# Mutating a minibinder against Spiroplasma holo-[acyl-carrier-protein] synthase

Target, holo-[acyl-carrier-protein] synthase from Spiroplasma: MIKNVGIDIVKNNRITASPEFVKKLLSPVEYEYYSKISNLNRQIEYLAGRWAAKEAIIKAINHERIVLNEISITLSDNKIIVVDGVPLQRNEQLNVSISHEQEYSVAVAILSENN

Starting binder: SKKYIREFDYDPEKNELIIRLKDENGKIIAESKIVKSLEIKEIQKAILDLFKKIIKELKGLSHEDKKKLFAEFTKDLIKFLKKLNQ

The two are predicted to dock like this:
Amino acid sequence: MIKNVGIDIVKNNRITASPEFVKKLLSPVEYEYYSKISNLNRQIEYLAGRWAAKEAIIKAINHERIVLNEISITLSDNKIIVVDGVPLQRNEQLNVSISHEQEYSVAVAILSENN
Amino acid sequence: SKKYIREFDYDPEKNELIIRLKDENGKIIAESKIVKSLEIKEIQKAILDLFKKIIKELKGLSHEDKKKLFAEFTKDLIKFLKKLNQ
Repeated sequence: MIKNVGIDIVKNNRITASPEFVKKLLSPVEYEYYSKISNLNRQIEYLAGRWAAKEAIIKAINHERIVLNEISITLSDNKIIVVDGVPLQRNEQLNVSISHEQEYSVAVAILSENN
Repeated sequence: SKKYIREFDYDPEKNELIIRLKDENGKIIAESKIVKSLEIKEIQKAILDLFKKIIKELKGLSHEDKKKLFAEFTKDLIKFLKKLNQ
């Protein structure tokens, strides 16, 4: 049963990848991946996607105390999105999807519940 | 400012939902379909598909107006989906 949906959109060219911004946005695991990206456009796209996804998550969970760099969004095996660092109840699931279109990154977070 | 119409067309026999954005004259700007069972992954896919189409079709809409439109669409969609699950 769907409890809530969060969505966010980020314009890629609004990103300035300062060390301060990146450290506030990315978890340590995400930063390790990010630091190996050599292409600037791919770096910006990665940051925009993570920002949109984490804002969507915050909107779906509706918590005031979620910190962006405490959320980890990673890929396990072949492209399955895994989300850690989000306060979920035992019977709750969070599904997150990220997509890119032109100069935008869009993310959807769906909070659902099993009974 | 332009007004947009948000439409959710559900077929209970097929268990299919079409989500649409229309302009103020009723012309379809973008649509996407959620088929069978209304699984979470199919809902996510349809939402992203619709919003990507809106980005392509409404290039002149500002970033802030796109963000507001997506938020309003999502709010209405959540209300509709919760009614379907009652």

All structures and effects described here were computed by a prediction model, not measured, and real binding may differ.

## 1. I40H and I47F

With I40H and I47F in the binder's first helix, the modelled interface deteriorated sharply. Ile40 had rested against the target's Ile2, Asn95 and Ile110, and Ile47 against its Val108. The variant could not be placed reliably, so its contacts are unknown. Rings may fit this largely aliphatic surface poorly. The starting binder remained the parent sequence.

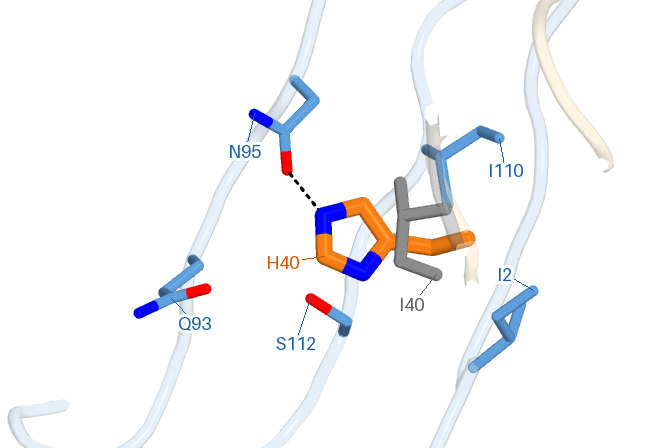
I40H near the target's Ile2, Asn95 and Ile110, with the old side chain gray, the new one orange and target residues blue. Here and below, any dashes link polar atoms that lie close in one sampled model; some don't hold up in repeat predictions, and the text doesn't count them.

## 2. F70D and K82S

The modelled interface deteriorated when F70D and K82S entered the second helix. Phe70 had covered the target's Ile9. Asp70 instead formed a salt bridge with the target's Lys59 but lay near its like-charged Asp8, probably a poor exchange for hydrophobic packing. Ser82 lost the hydrogen bond from Lys82 to the target's Lys3 backbone. Neither mutation was kept.

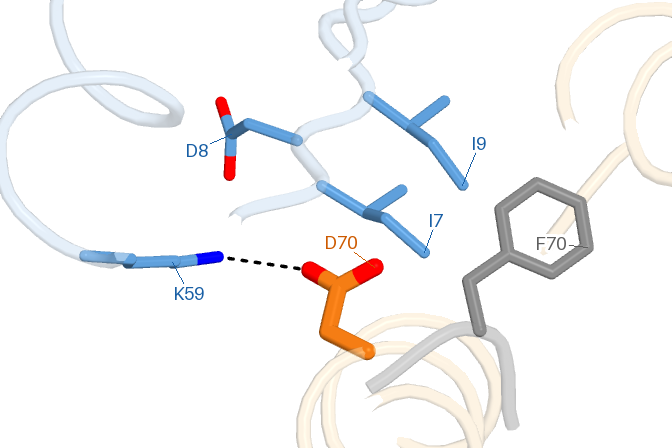
F70D beside the target's Asp8, Ile9 and Lys59.

## 3. H63L and K82D

H63L and K82D left the modelled interface essentially unchanged, and were not retained. Leu63, in the second helix, kept the histidine's contacts with the target's Ile9 and Tyr104 but not Val10. Asp82 made no lasting contact. Since the bond to the target's Lys3 seemed dispensable, F70D became the likelier cause of the previous decline.

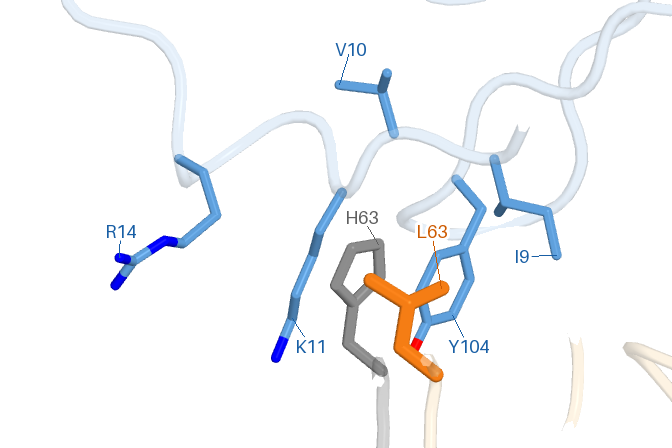
H63L with the target's Ile9, Val10 and Tyr104.

## 4. F51M and K82A

Combining F51M with K82A made little difference to the modelled interface. Met51, in the first helix, touched the target's Ile7 and Val106 as phenylalanine had, suggesting that this patch did not require an aromatic ring. Ala82 again gave up the backbone bond. The parent sequence stood.

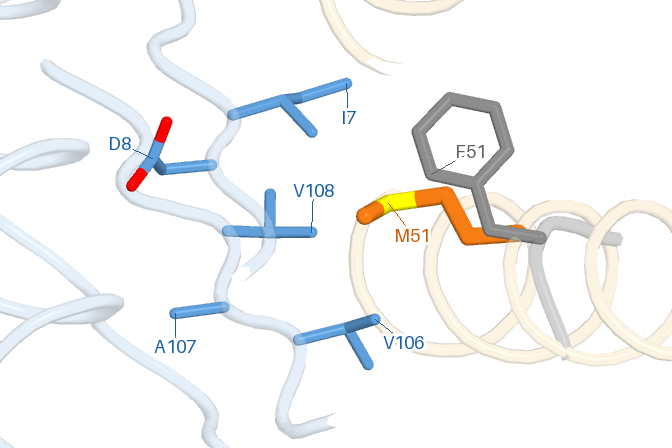
F51M facing the target's Ile7 and Val106.

## 5. Y10E and K56R

With Y10E and K56R, the modelled interface improved. Position 10, in the binder's first strand, had no stable target contact before or after. In the first helix, Lys56 had only leaned against the target's Glu101, whereas Arg56 added a salt bridge. The binder's Lys52 also gained a hydrogen bond to the target's Ser99. Arginine's broad charged group suits a carboxylate and may explain the gain, though an indirect effect of Y10E cannot be excluded. This variant became the parent sequence.

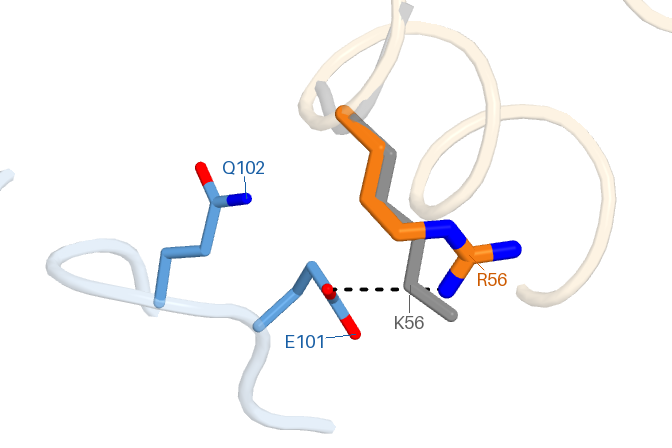
K56R next to the target's Glu101 and Gln102.

## 6. K52Y and L81K

K52Y and L81K caused the modelled interface to deteriorate, and were discarded. Lys52 had bonded to the target's Ser99 and touched Glu101. Tyr52 hydrogen-bonded to the target backbone at Ser99, Glu101, Tyr104 and Val106, while Lys81, replacing a leucine that grazed the target's Ile2, reached its Lys3 backbone. However, the binder's Ile55 and Arg56 stopped packing against Glu101. The bulky ring may have disturbed its neighbours at a cost the new bonds could not repay.

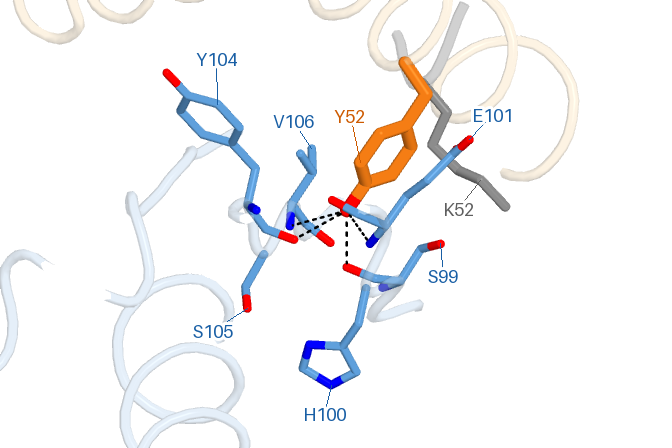
K52Y among the target's Ser99, His100, Glu101, Tyr104 and Val106.

## 7. Q44I and K52D

The modelled interface held steady with Q44I and K52D. In the first helix, Ile44 traded the glutamine's hydrogen bonds to the target's Asn95 backbone and Ser97 for wider packing, adding Val96 and Val108. Asp52 kept a bond to the target's Ser99 but placed negative charge near Glu101. Both may have been tolerated, or their effects may have cancelled. Neither was carried forward.

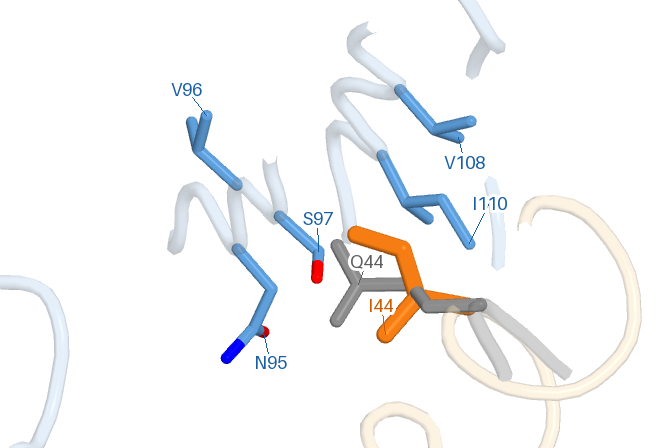
Q44I over the target's Asn95, Val96, Ser97, Val108 and Ile110.

## 8. I28V and I78V

I28V and I78V had no clear effect on the modelled interface, so the parent sequence stayed. The binder's loop position 28 made no persistent target contact with either side chain. In the second helix, Val78 preserved the isoleucine's contact with the target's Val5 and added Asn4, so a smaller branched residue appeared sufficient.

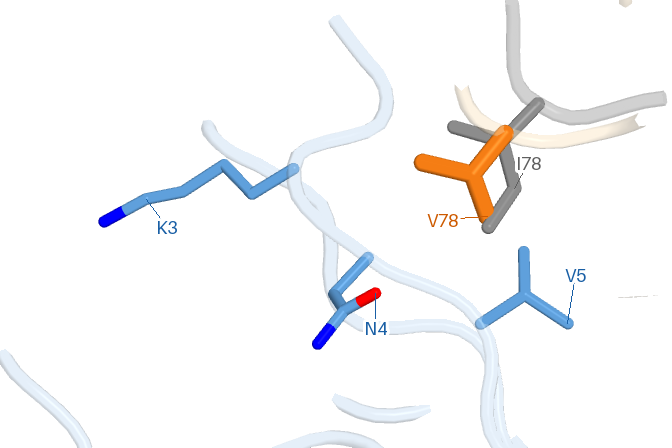
I78V alongside the target's Asn4 and Val5.

## 9. R56H and I78T

After R56H and I78T, the modelled interface was about the same. His56 replaced the salt bridge to the target's Glu101 with a hydrogen bond, suggesting that a neutral donor could also serve. Thr78, shaped much like valine, met the target's Asn4 and Val5. The variant was set aside.

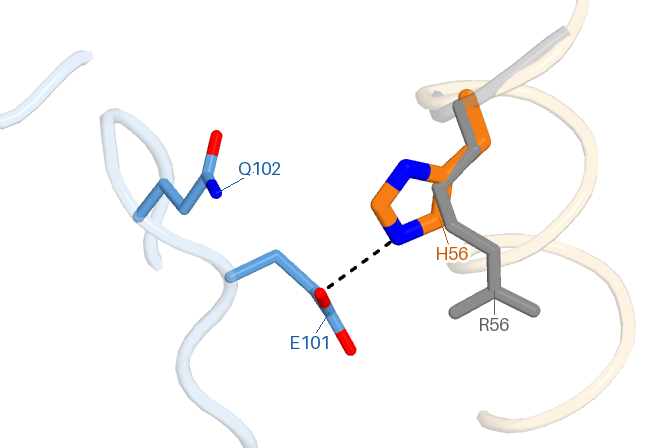
R56H near the target's Glu101 and Gln102.

## 10. R56D and H63W

R56D with H63W made the modelled interface deteriorate. Asp56 turned the salt bridge with the target's Glu101 into a meeting of like charges, although the binder's Lys52 took up a bridge there. Trp63 extended its packing to the target's Lys11 but lost the histidine's hydrogen bond to the Ile9 backbone. Repulsion, bulk or both could be responsible, and neither mutation was kept.

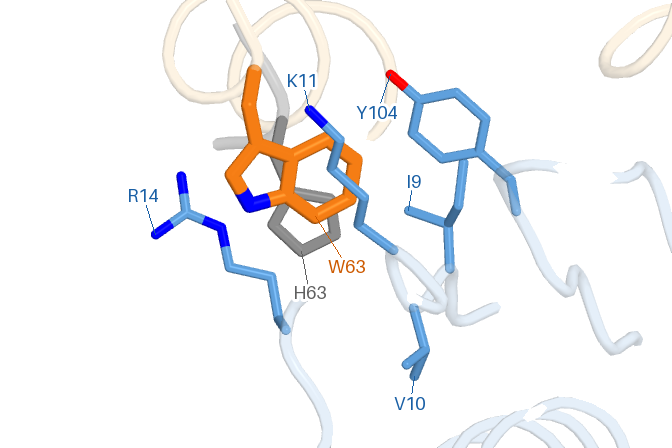
H63W against the target's Ile9, Val10, Lys11 and Tyr104.

## 11. F51L and K59Y

F51L and K59Y produced no appreciable shift in the modelled interface. Leu51 maintained contact with the target's Ile7 and Val106, further evidence that the ring was unnecessary. In a binder loop, Tyr59 settled against the target's Gln102, which lysine had only brushed, without evident benefit. The parent sequence was retained.

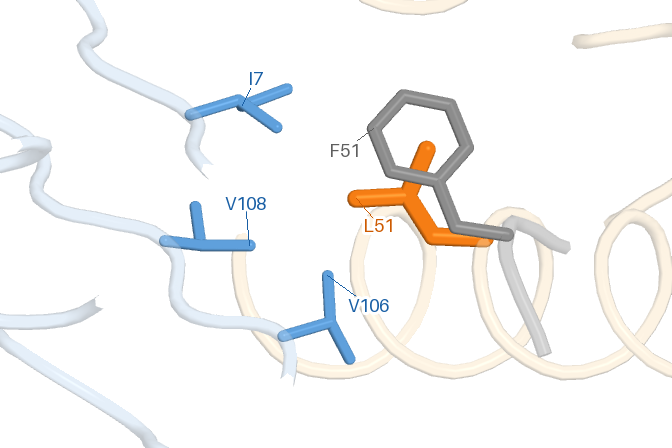
F51L with the target's Ile7, Val106 and Val108.

## 12. L48T and I78V

The modelled interface improved with L48T and I78V. Leu48, in the first helix, had spread over the target's Ser97, Ser99, Val106 and Val108. Thr48 gave up that packing for a hydrogen bond to Ser97, while Val78 stayed on the target's Val5. Because I78V had been neutral in variant 8, threonine was the likelier contributor, perhaps by giving the serine hydroxyl a polar partner. Both mutations joined the parent sequence.

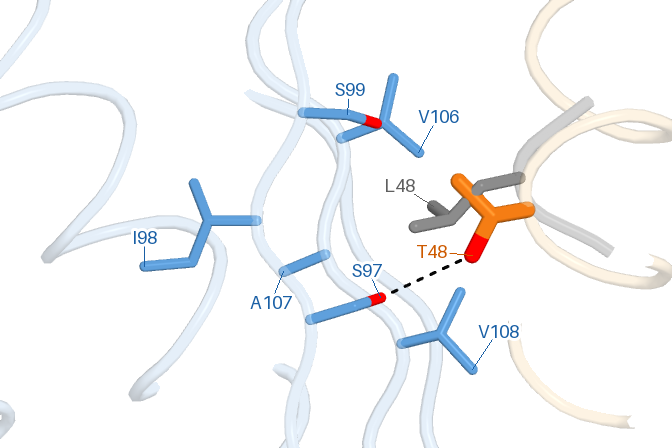
L48T opposite the target's Ser97, Ser99, Val106 and Val108.

## 13. K45D and H63E

With K45D and H63E, the modelled interface neither improved nor deteriorated noticeably. The binder's position 45 remained without a regular partner. His63 had touched the target's Val10, Lys11, Arg14 and Tyr104. Glu63 lost Val10 but added a salt bridge to Arg14 and a bond to the Lys11 backbone. The binder's Lys67 now lay near Arg14 too, possibly offsetting that attraction. The variant was not adopted.

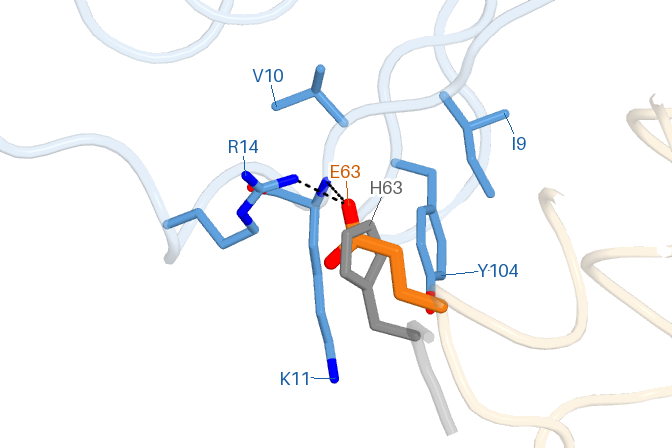
H63E near the target's Lys11, Arg14 and Tyr104.

## 14. T74I and V78F

Introducing T74I and V78F into the second helix led the modelled interface to deteriorate. Ile74 added the target's Val5 to the threonine's contact with Ile7. Phe78 left Val5 for the target's Ile2, Lys3 and Asn4, and the binder's Asn85 lost its hold on Met1 and the Ile2 backbone. Isoleucine, valine and threonine had all been accommodated at 78, so the ring may have been too large. The parent sequence stood.

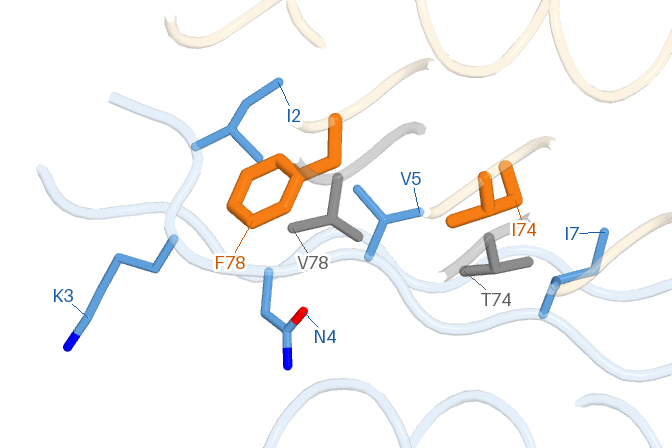
V78F and T74I along the target's Ile2, Lys3, Asn4, Val5 and Ile7.

## 15. T74M and N85L

T74M and N85L brought a steep deterioration of the modelled interface and were dropped. Met74 reached beyond the target's Ile7 to Asp8 and Ile9. Near the binder's C-terminus, Leu85 touched the target's Ile2, but its side chain could not reproduce the asparagine's backbone hydrogen bond. The distant bond between binder Thr48 and target Ser97 also vanished, suggesting that the binder had shifted.

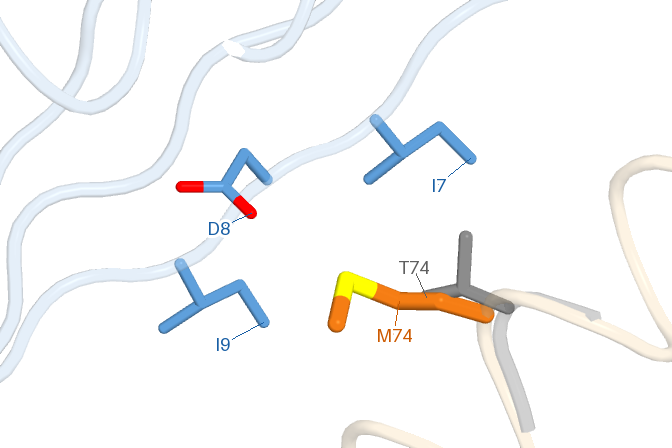
T74M by the target's Ile7, Asp8 and Ile9, with the old binder laid onto the new pose.

## 16. F70W and N85M

The modelled interface deteriorated greatly with F70W and N85M, which were also discarded. Trp70 kept the target's Ile9 and added Tyr104, but the binder's Lys67 lost its salt bridge to the target's Asp8. Met85 touched the target's Ile2 without bonding to its backbone. This again pointed to the value of Asn85, although both replacements there came alongside a larger residue in the second helix.

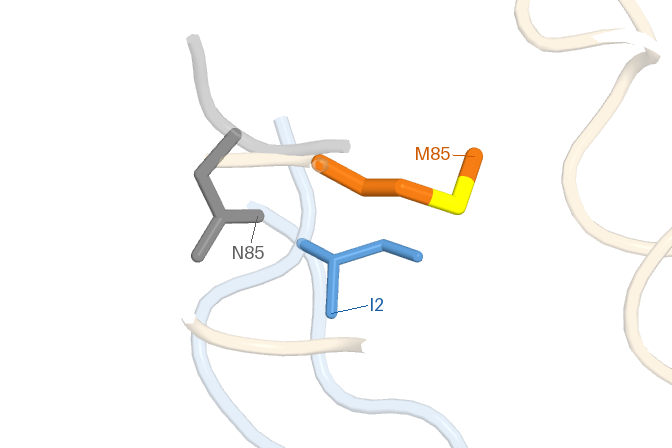
N85M beside the target's Ile2, with the old binder laid onto the new pose.

## 17. I47Q and L84G

Under I47Q and L84G, the modelled interface deteriorated severely. Gln47 lost the isoleucine's packing against the target's Val108, and binder Thr48 no longer bonded to target Ser97. Gly84 removed only a glancing contact with the target's Ile2, but glycine can loosen a helix. Either poor hydrophobic matching or a frayed second helix could explain the result. Neither mutation was retained.

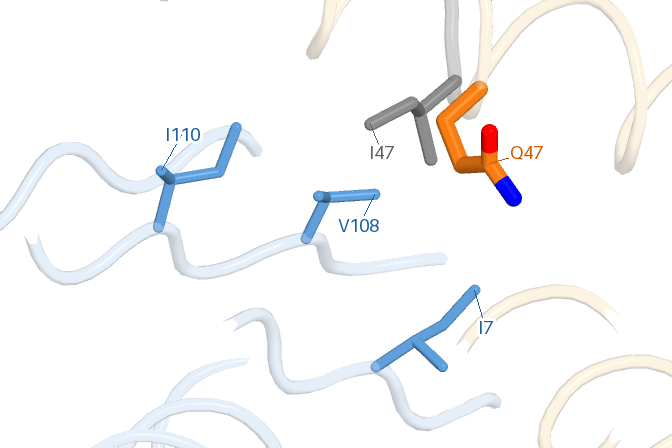
I47Q facing the target's Ile7, Val108 and Ile110.

## 18. Q44A and F51V

Q44A and F51V improved the modelled interface. Gln44 had bonded to the target's Asn95 backbone and packed broadly around it, whereas Ala44 touched only Ile110. Val51 kept the target's Ile7 and regained Val106. The binder's Lys41, Ile43 and Thr48 gained contacts with the target's Asn95, Ile110 and Val106, respectively. Smaller side chains may have let the first helix sit closer, though neither mutation was tested alone. Both were kept.

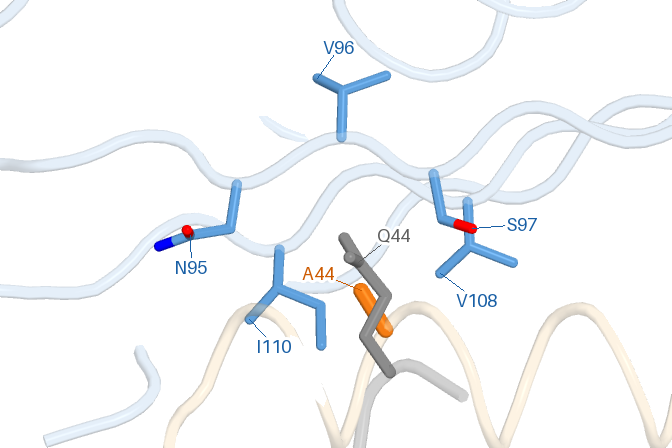
Q44A above the target's Asn95, Ser97, Val108 and Ile110.

## The resulting design

Variant 18 was the best overall, with a confidently modelled interface far better than the starting one. It carried Y10E, Q44A, L48T, F51V, K56R and I78V.

Final binder: SKKYIREFDEDPEKNELIIRLKDENGKIIAESKIVKSLEIKEIAKAITDLVKKIIRELKGLSHEDKKKLFAEFTKDLVKFLKKLNQ

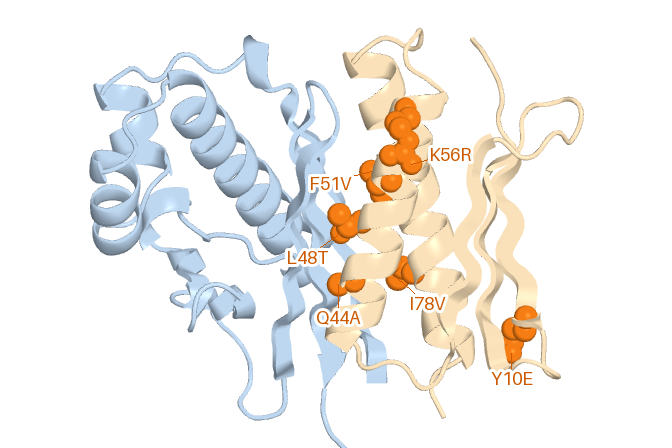
The final complex, with the target pale blue, the binder pale orange and side chains that differ from the start shown as orange spheres.

## What the target wants from a binder

The predictions favor two helices laid across the target's strands with compact side chains. On the first helix, they favor binder Ile40 and Ile47 against target Ile110 and Val108, with small residues such as Ala44 and Val51 nearby. Polar target residues were best met by polar partners: binder Thr48 for Ser97, Lys52 for Ser99, and Arg56 or another hydrogen-bond donor for Glu101.

On the second helix, the predictions favor binder Phe70 over target Ile9, Lys67 by Asp8, and modest branched residues at 74 and 78 along Ile7 and Val5. Just beyond, they favor Asn85 bonding to the target's Ile2 backbone. Binder position 82 was permissive, and 63 tolerated leucine or glutamate.

Because mutations came in pairs, the cautions are inferences. The predictions disfavor new bulky rings at binder positions 40, 47, 52, 63, 70 and 78, aspartate at 56 or 70, glutamine at 47, glycine at 84, and hydrophobic replacements for Asn85. Throughout, a side chain's size and chemical match appeared to matter more than how much of the target it touched.